A binder for the antitoxin SocA-like Panacea domain-containing protein from Bacteroidota faces a chemically mixed site. Aromatic rings and leucines lie among serines and charged side chains, so the problem is to cover the greasy surface without leaving buried polar groups unpaired.

Target sequence: MPYSAITIAAAFVQKGIDEGNPMTQMKLQKLVYFAHGYNLAKRNEPLINEEVQAWKFGPVIPAIYNDYKRYGREPISSFDQVESVYCFGFNDSVLDKDAIEALDYTWKATAHLSASDLSAWTHKHGSPWAEVYNPKDMSIPIKKESIRQYFRNFLFPNE

Starting minibinder, 85 residues: SDPTIEEFIDYVQNGDEELQAFAIRIMIKEYLEEEGLDVSDDRILNALRNNPRLKAIKARILAALDAGDEEELDRLFKEAVKVFQ

In silico complex, binder last:
């Protein structure tokens, strides 16, 4: 750890396929963001190598956007359209135990929430996105420390 | 089963109309500014709550967000600003 954002995204895509809850790119971005923030908060370690950026509709990891825009708006339903990582129930030997725990936690917290609910949540006043978002200067990076503190405050409020 | 997960879900779902209105207001404000219109946050929020045309557009914005349809979102926000013209 850390991993490429594409590797982490592929694990969530596979989980969605396995459970009959296929991911769209919009939702995938929020799940990977949450898992990264969770791992920063719990372990003080980035889950992904890439920077998270403040785009108009929320936090975005550009590598995922660029790789997955070929699916358009369609839910992602096929193995042959994702990374070669195979993560049945997150039991893939590519990911270490701590990464699997972060993904499992994220799935339980977010998988049944809509993309619009998650997007609205990321725009909340005082959020890492809100701290840096500027409509005149697109694609500003969101600082890891801002993400870590925000996720610590809501995940571990008594610490 | 994890109380922190339950609290997060409750927060996102129980505040969803307020969170959605806040997020949508930000975007509407940006599109209004691009058109050279200075509309107060209170007018935007009041219209989101009470204007039938804007309420219908809001429902379509939420659907486009769920679909990840950025072209439709841009079109819908451009339609939304016409409510204030």

None of these binders has been made or tested; all structures and outcomes are computed. Each trial makes replacements in the binder and is compared with the running best, which changes only when a variant improves on it.

## Trial 1: Position 65

Binder Leu65, in helix 3, rests against target Phe57 and Ser116. True or false: Leu65 to Asn weakens predicted binding?

Result: True. The variant has no reliably modelled pose, but a polar amide is probably a poor substitute for leucine beside an aromatic ring.

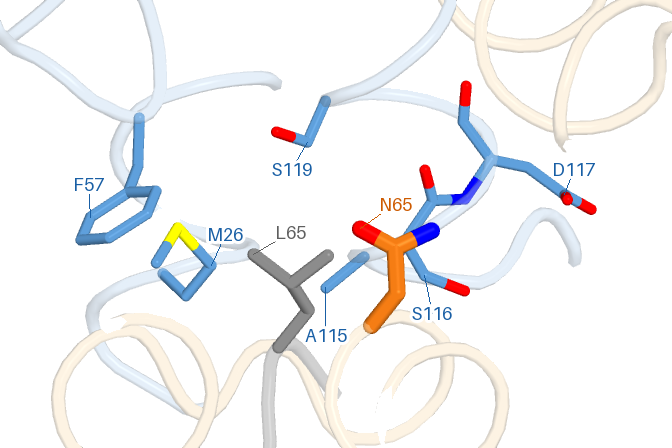
Leu65 to Asn is overlaid on the earlier pose, with the old side chain gray, the new one orange and target residues, including Phe57 and Ser116, blue. Here and below, any dashes link polar atoms that lie close in one sampled model; the text goes by what most predictions agree on, which may be fewer bonds.

## Trial 2: Position 67

Ala67, in the same binder helix, only grazes target Arg73. How does predicted binding shift, if at all, with Ala67 to Arg?

Result: It hardly moves. Arginine also just brushes Arg73, suggesting a peripheral position.

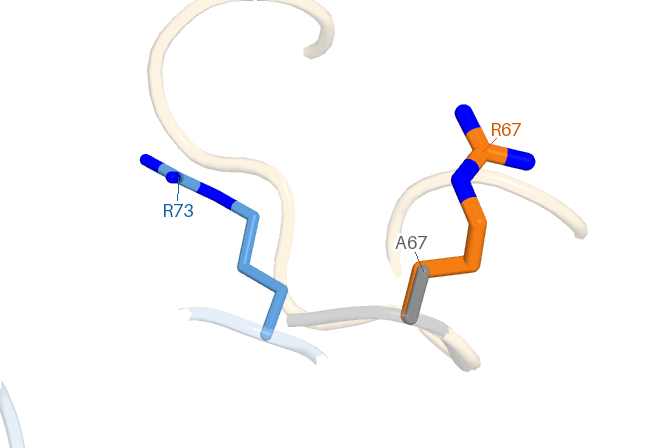
Ala67 to Arg is shown beside target Arg73.

## Trial 3: Positions 8 and 68

Binder Phe8, in helix 1, nestles among target Phe34, Leu113, Trp121 and Phe154, while loop residue Gly68 skims target Met26 and Arg73. Is Phe8 to Trp with Gly68 to Arg bad news?

Result: Yes, predicted binding is far weaker, and no dependable pose emerges. Tryptophan may overfill the pocket, though either replacement could be responsible.

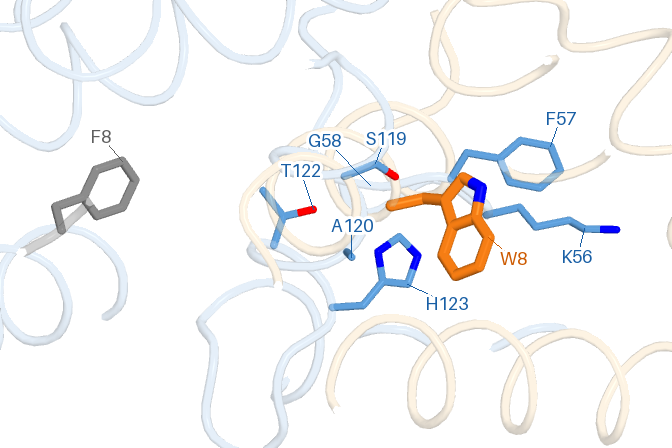
Phe8 to Trp is overlaid on the earlier pose, with target Lys56, Phe57 and His123 drawn.

## Trial 4: Position 30

Binder Glu30, in helix 1, hydrogen-bonds to target Tyr133 and lies against it and Pro135. True or false: Glu30 to Asp loosens predicted binding?

Result: False; predicted binding tightens, and Asp30 is carried forward. It keeps the same contacts, perhaps with less flexibility to lose. Elsewhere, binder Glu70 gains a hydrogen bond to target Tyr65.

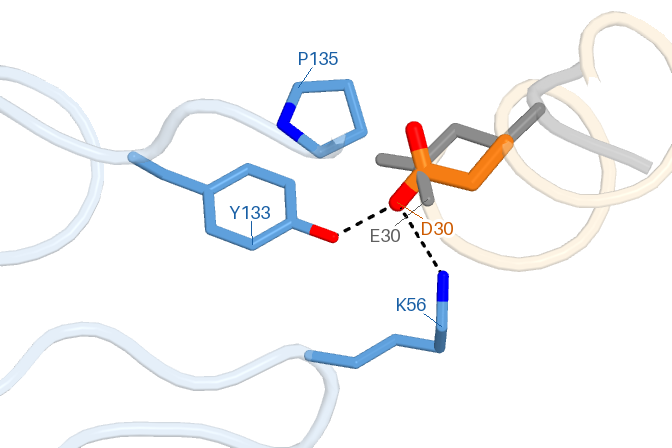
Glu30 to Asp is shown with target Lys56, Tyr133 and Pro135.

## Trial 5: Position 62

Binder Leu62, in helix 3, leans on target Ser116. What does Leu62 to Val do to predicted binding?

Result: It improves, and Val62 joins the running best. Valine scarcely reaches Ser116, but binder Gln20 now hydrogen-bonds to that serine and binder Leu65 regains contact with target Phe57, lost in trial 4. The smaller side chain may let its neighbors settle.

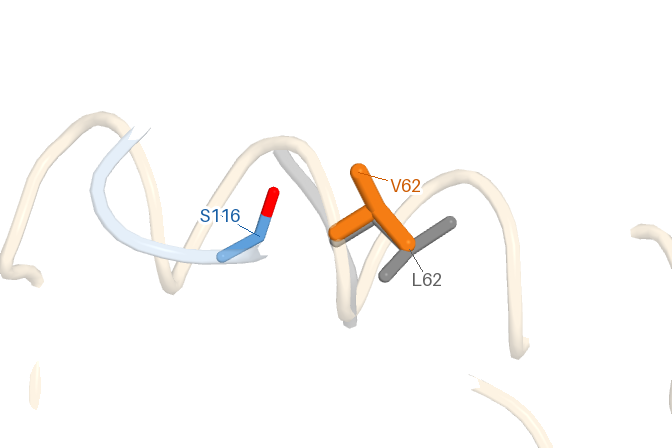
Leu62 to Val is shown beside target Ser116.

## Trial 6: Position 12

Binder Val12, in helix 1, fits against target Leu113, Asp117 and Trp121. Is Val12 to Leu bad news?

Result: Yes, predicted binding falls sharply, with no trustworthy pose. Both residues are hydrophobic, so leucine's length or shape is the likely problem.

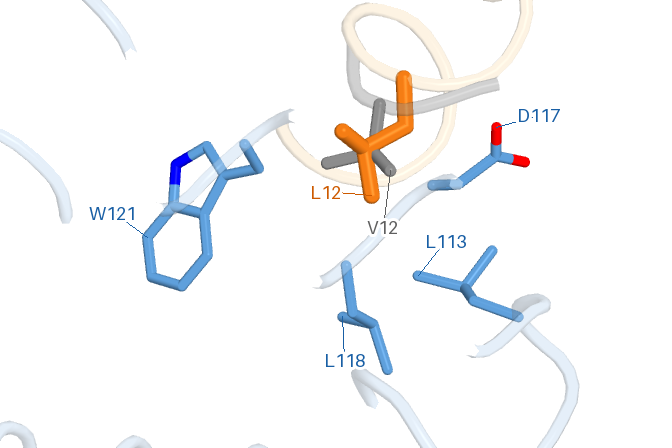
Val12 to Leu is shown with target Leu113, Asp117 and Trp121.

## Trial 7: Position 65

Binder Leu65 touches target Phe57 and Ser116. True or false: Leu65 to Ala is predicted to bind less tightly than the running best?

Result: True, by a wide margin. Alanine keeps the serine contact but loses the ring. Together with the asparagine result, this suggests a need for nonpolar bulk.

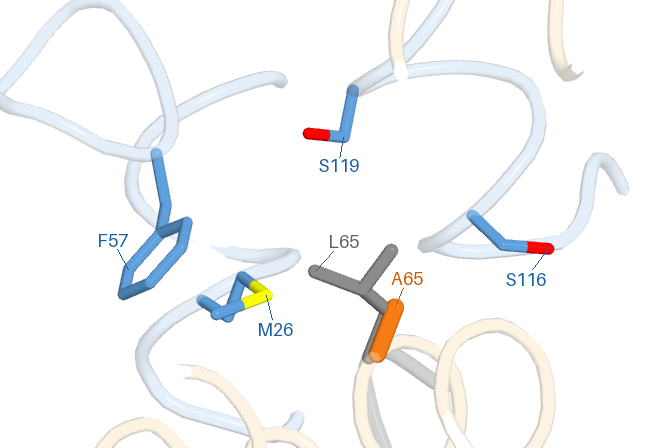
Leu65 to Ala is shown with target Met26, Phe57 and Ser116.

## Trial 8: Position 11

Binder Tyr11, in helix 1, lies against target Trp121 and Lys124. How does predicted binding respond to Tyr11 to Glu?

Result: It drops steeply. The binder adopts a different pose, with Glu11 against target Phe57. A carboxylate probably suits the Trp121 surface poorly, despite the nearby lysine.

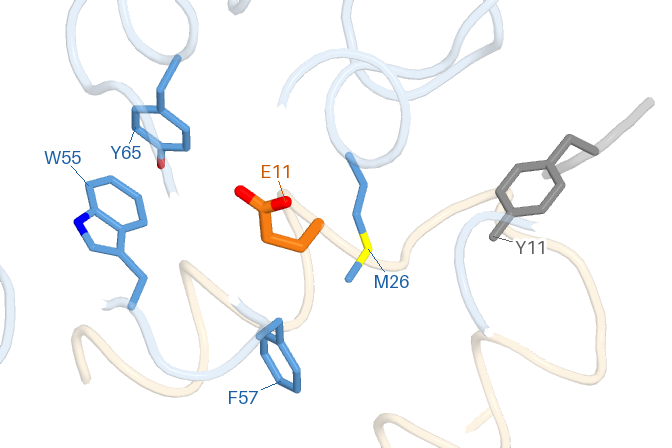
Tyr11 to Glu is shown near target Trp55 and Phe57, with the old binder overlaid on the new pose.

## Trial 9: Position 12

Binder Val12 sits against target Leu113, Asp117 and Trp121. Does Val12 to Tyr hurt?

Result: Yes, predicted binding is much weaker and the pose is uncertain. As with leucine, a larger side chain apparently lacks room.

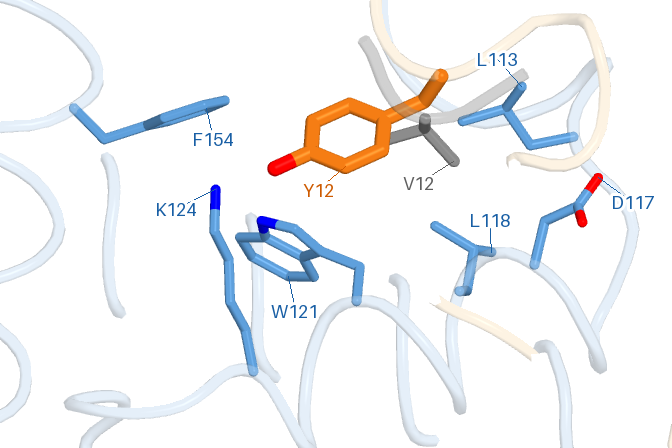
Val12 to Tyr is shown with target Leu113, Asp117 and Trp121.

## Trial 10: Positions 16 and 31

In binder helix 1, Asp16 has no steady partner and Tyr31 rests on target Lys56. True or false: Asp16 to Arg with Tyr31 to Glu weakens predicted binding?

Result: False; predicted binding is far tighter, and both replacements are kept. Arg16 forms a salt bridge with target Asp117, and Glu31 forms one with target Lys56, taking over from binder Glu34. Charge matching likely explains the gain, though this trial cannot divide the credit.

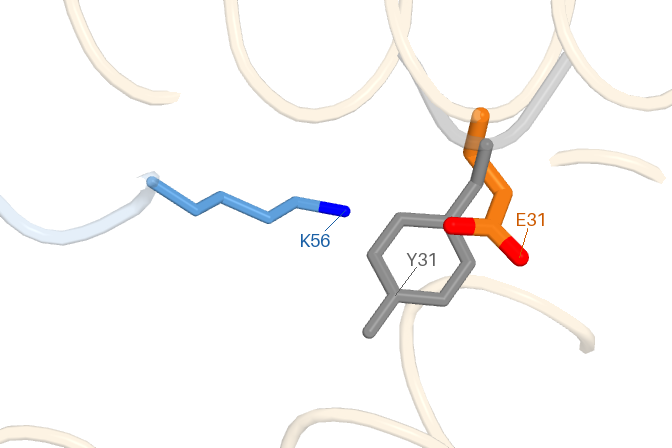
Tyr31 to Glu is shown beside target Lys56.

## Trial 11: Positions 5 and 23

In binder helix 1, Ile5 contacts target Tyr105, Lys108 and Ala109, while Ala23 meets target Ala120 and His123. Where does predicted binding go with Ile5 to Tyr and Ala23 to Trp?

Result: Far downward. Tyr5 keeps its neighbors and adds a backbone hydrogen bond with target Tyr105. Trp23 hydrogen-bonds to target His123 but loses Ala120. Bulk at either position may disturb the helix's seating more than these bonds repay.

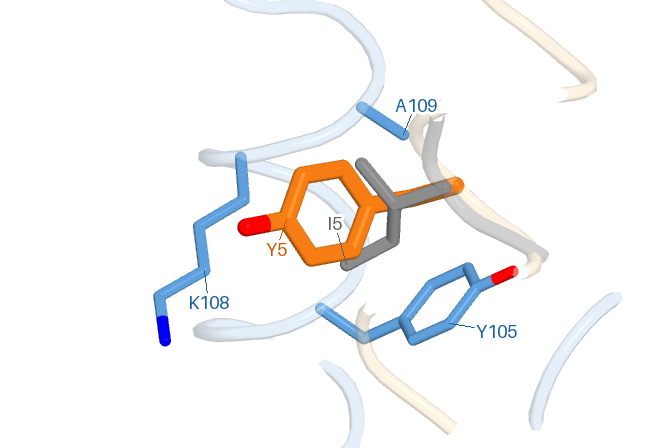
Ile5 to Tyr is shown with target Tyr105, Lys108 and Ala109.

## Trial 12: Positions 11 and 22

Binder Tyr11 now touches target Trp121, Lys124 and Phe154, hydrogen-bonding to the lysine. Further along helix 1, Phe22 covers target His123, Lys124 and His125. Is Tyr11 to Met with Phe22 to Asn bad news?

Result: No, predicted binding is about level. Met11 retains target Trp121, and Asn22 hydrogen-bonds to the backbone of target His123, possibly offsetting lost packing.

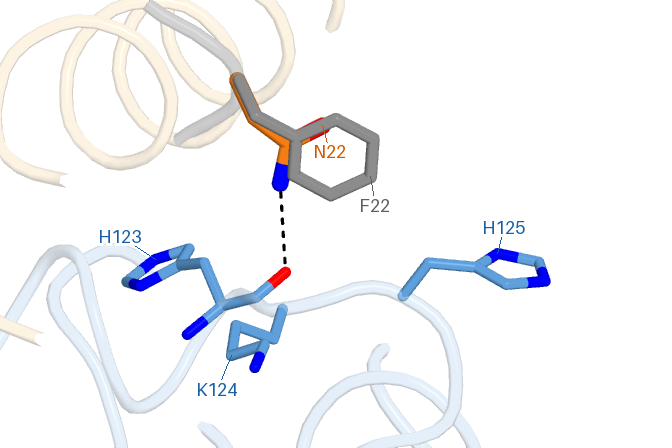
Phe22 to Asn is shown with target His123, Lys124 and His125.

## Trial 13: Position 16

Binder Arg16 pairs with target Asp117. True or false: Arg16 to Met lowers predicted affinity?

Result: True, and greatly. Methionine touches the aspartate but cannot form a salt bridge, and several other helix 1 contacts disappear. The positive charge appears to matter.

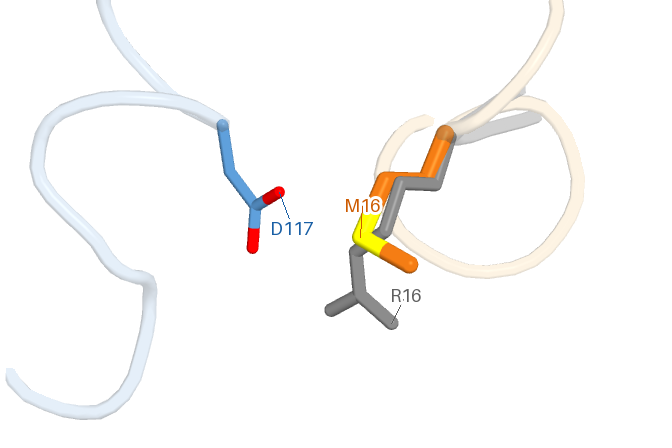
Arg16 to Met is shown beside target Asp117.

## Trial 14: Position 66

Binder Asp66, in helix 3, hydrogen-bonds to target Ser114 and to both side chain and backbone of target Ser116. How does Asp66 to Ala shift predicted binding?

Result: Downward. Alanine only skims those serines and target Ala115, so the missing hydrogen bonds probably explain the decline.

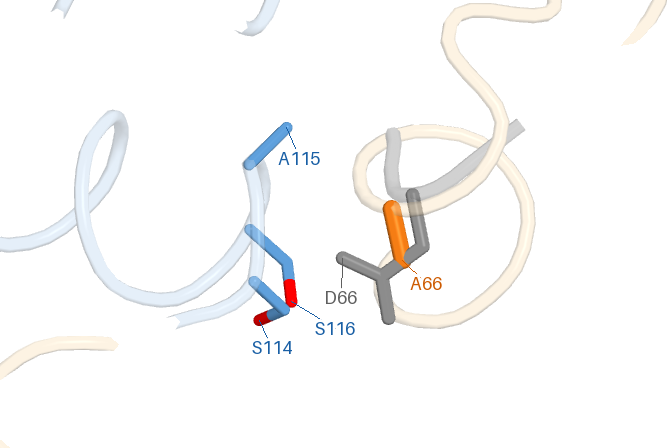
Asp66 to Ala is shown with target Ser114, Ala115 and Ser116.

## Trial 15: Positions 4 and 16

Binder Thr4, early in helix 1, hydrogen-bonds to target Tyr105 and touches Phe156; binder Arg16 pairs with target Asp117. Is Thr4 to Ile with Arg16 to Tyr harmful?

Result: Yes, predicted binding weakens. Ile4 meets target Leu155 and Pro157, while Tyr16 finds no steady partner. Given trial 13, the lost salt bridge is a plausible cause, though it is not isolated here.

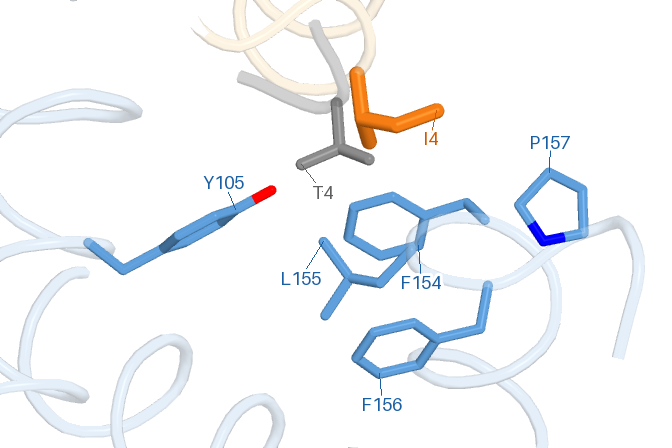
Thr4 to Ile is shown with target Tyr105, Leu155, Phe156 and Pro157.

## Trial 16: Position 11

Binder Tyr11 contacts target Trp121, Lys124 and Phe154, with a hydrogen bond to the lysine. True or false: Tyr11 to Phe reduces predicted affinity?

Result: False; it is roughly equal. Phenylalanine keeps the packing without the hydrogen bond, so the hydroxyl seems dispensable.

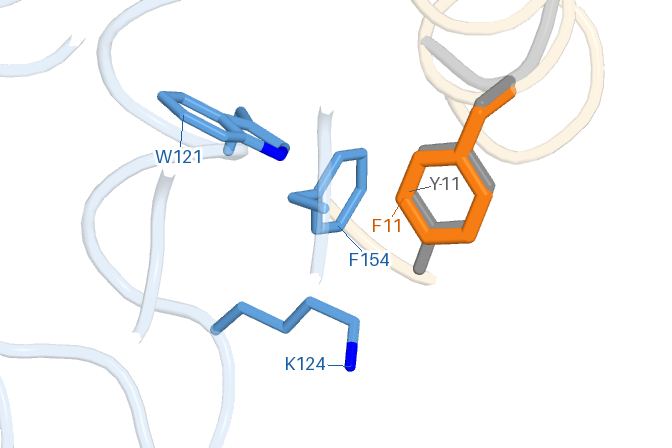
Tyr11 to Phe is shown with target Trp121, Lys124 and Phe154.

## Trial 17: Positions 4 and 67

Binder Thr4 engages target Tyr105 and Phe156, while binder Ala67 grazes target Thr24 and Arg73. How does predicted binding move with Thr4 to Ala and Ala67 to Arg?

Result: It stays about the same. Ala4 touches target Leu155, and Arg67 remains peripheral. Binder Asp2 picks up a hydrogen bond to target Tyr105, perhaps compensating for threonine's.

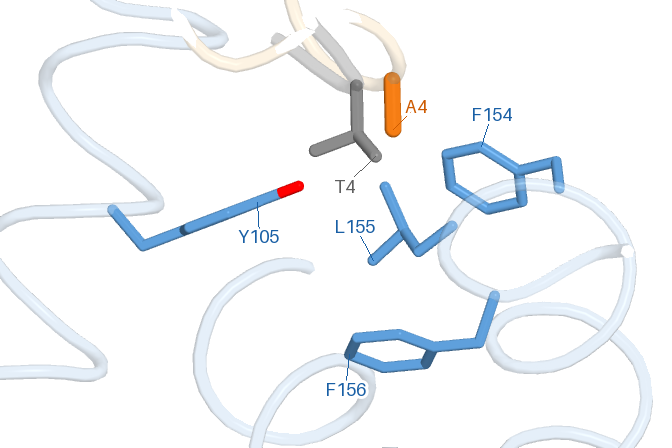
Thr4 to Ala is shown with target Tyr105, Leu155 and Phe156.

## What the predictions favor

The overall best comes from trial 10 and carries Asp16 to Arg, Glu30 to Asp, Tyr31 to Glu and Leu62 to Val. Its interface is confidently modelled, and its predicted binding is far better than the start's.

Final sequence: SDPTIEEFIDYVQNGREELQAFAIRIMIKDELEEEGLDVSDDRILNALRNNPRLKAIKARIVAALDAGDEEELDRLFKEAVKVFQ

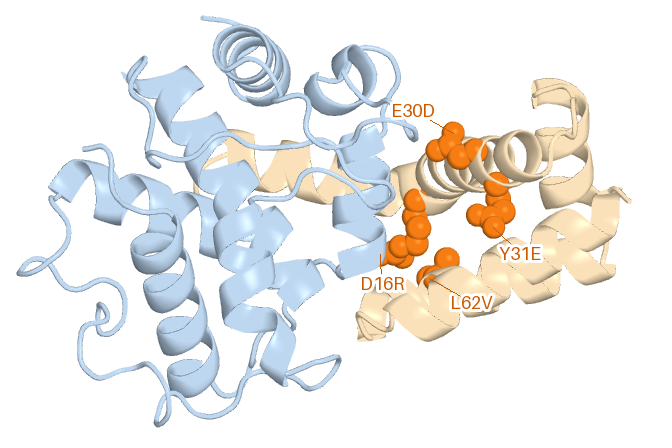
The final complex shows the target in pale blue, the binder in pale orange and side chains changed from the start as orange spheres.

The predictions favor closely fitted nonpolar side chains: binder Phe8 and a compact Val12 against target Leu113 and Trp121, and binder Leu65 against target Phe57. Binder position 11 accepts Tyr or Phe, and Met at least alongside Asn22.

Around this core, they favor matched polar partners: binder Arg16 with target Asp117, binder Glu31 with target Lys56 (tried only together with Arg16), and binder Asp66 with target Ser114 and Ser116. The binder's shorter Asp30 and Val62 are preferred, while positions 4 and 67 appear tolerant.

In the binder, the predictions argue against enlarging Val12, shrinking Leu65 or making it polar, putting an acid at position 11, and removing the charged groups at 16 or 66. Larger aromatics at 5, 8 and 23 also look risky, although that evidence comes only from paired replacements.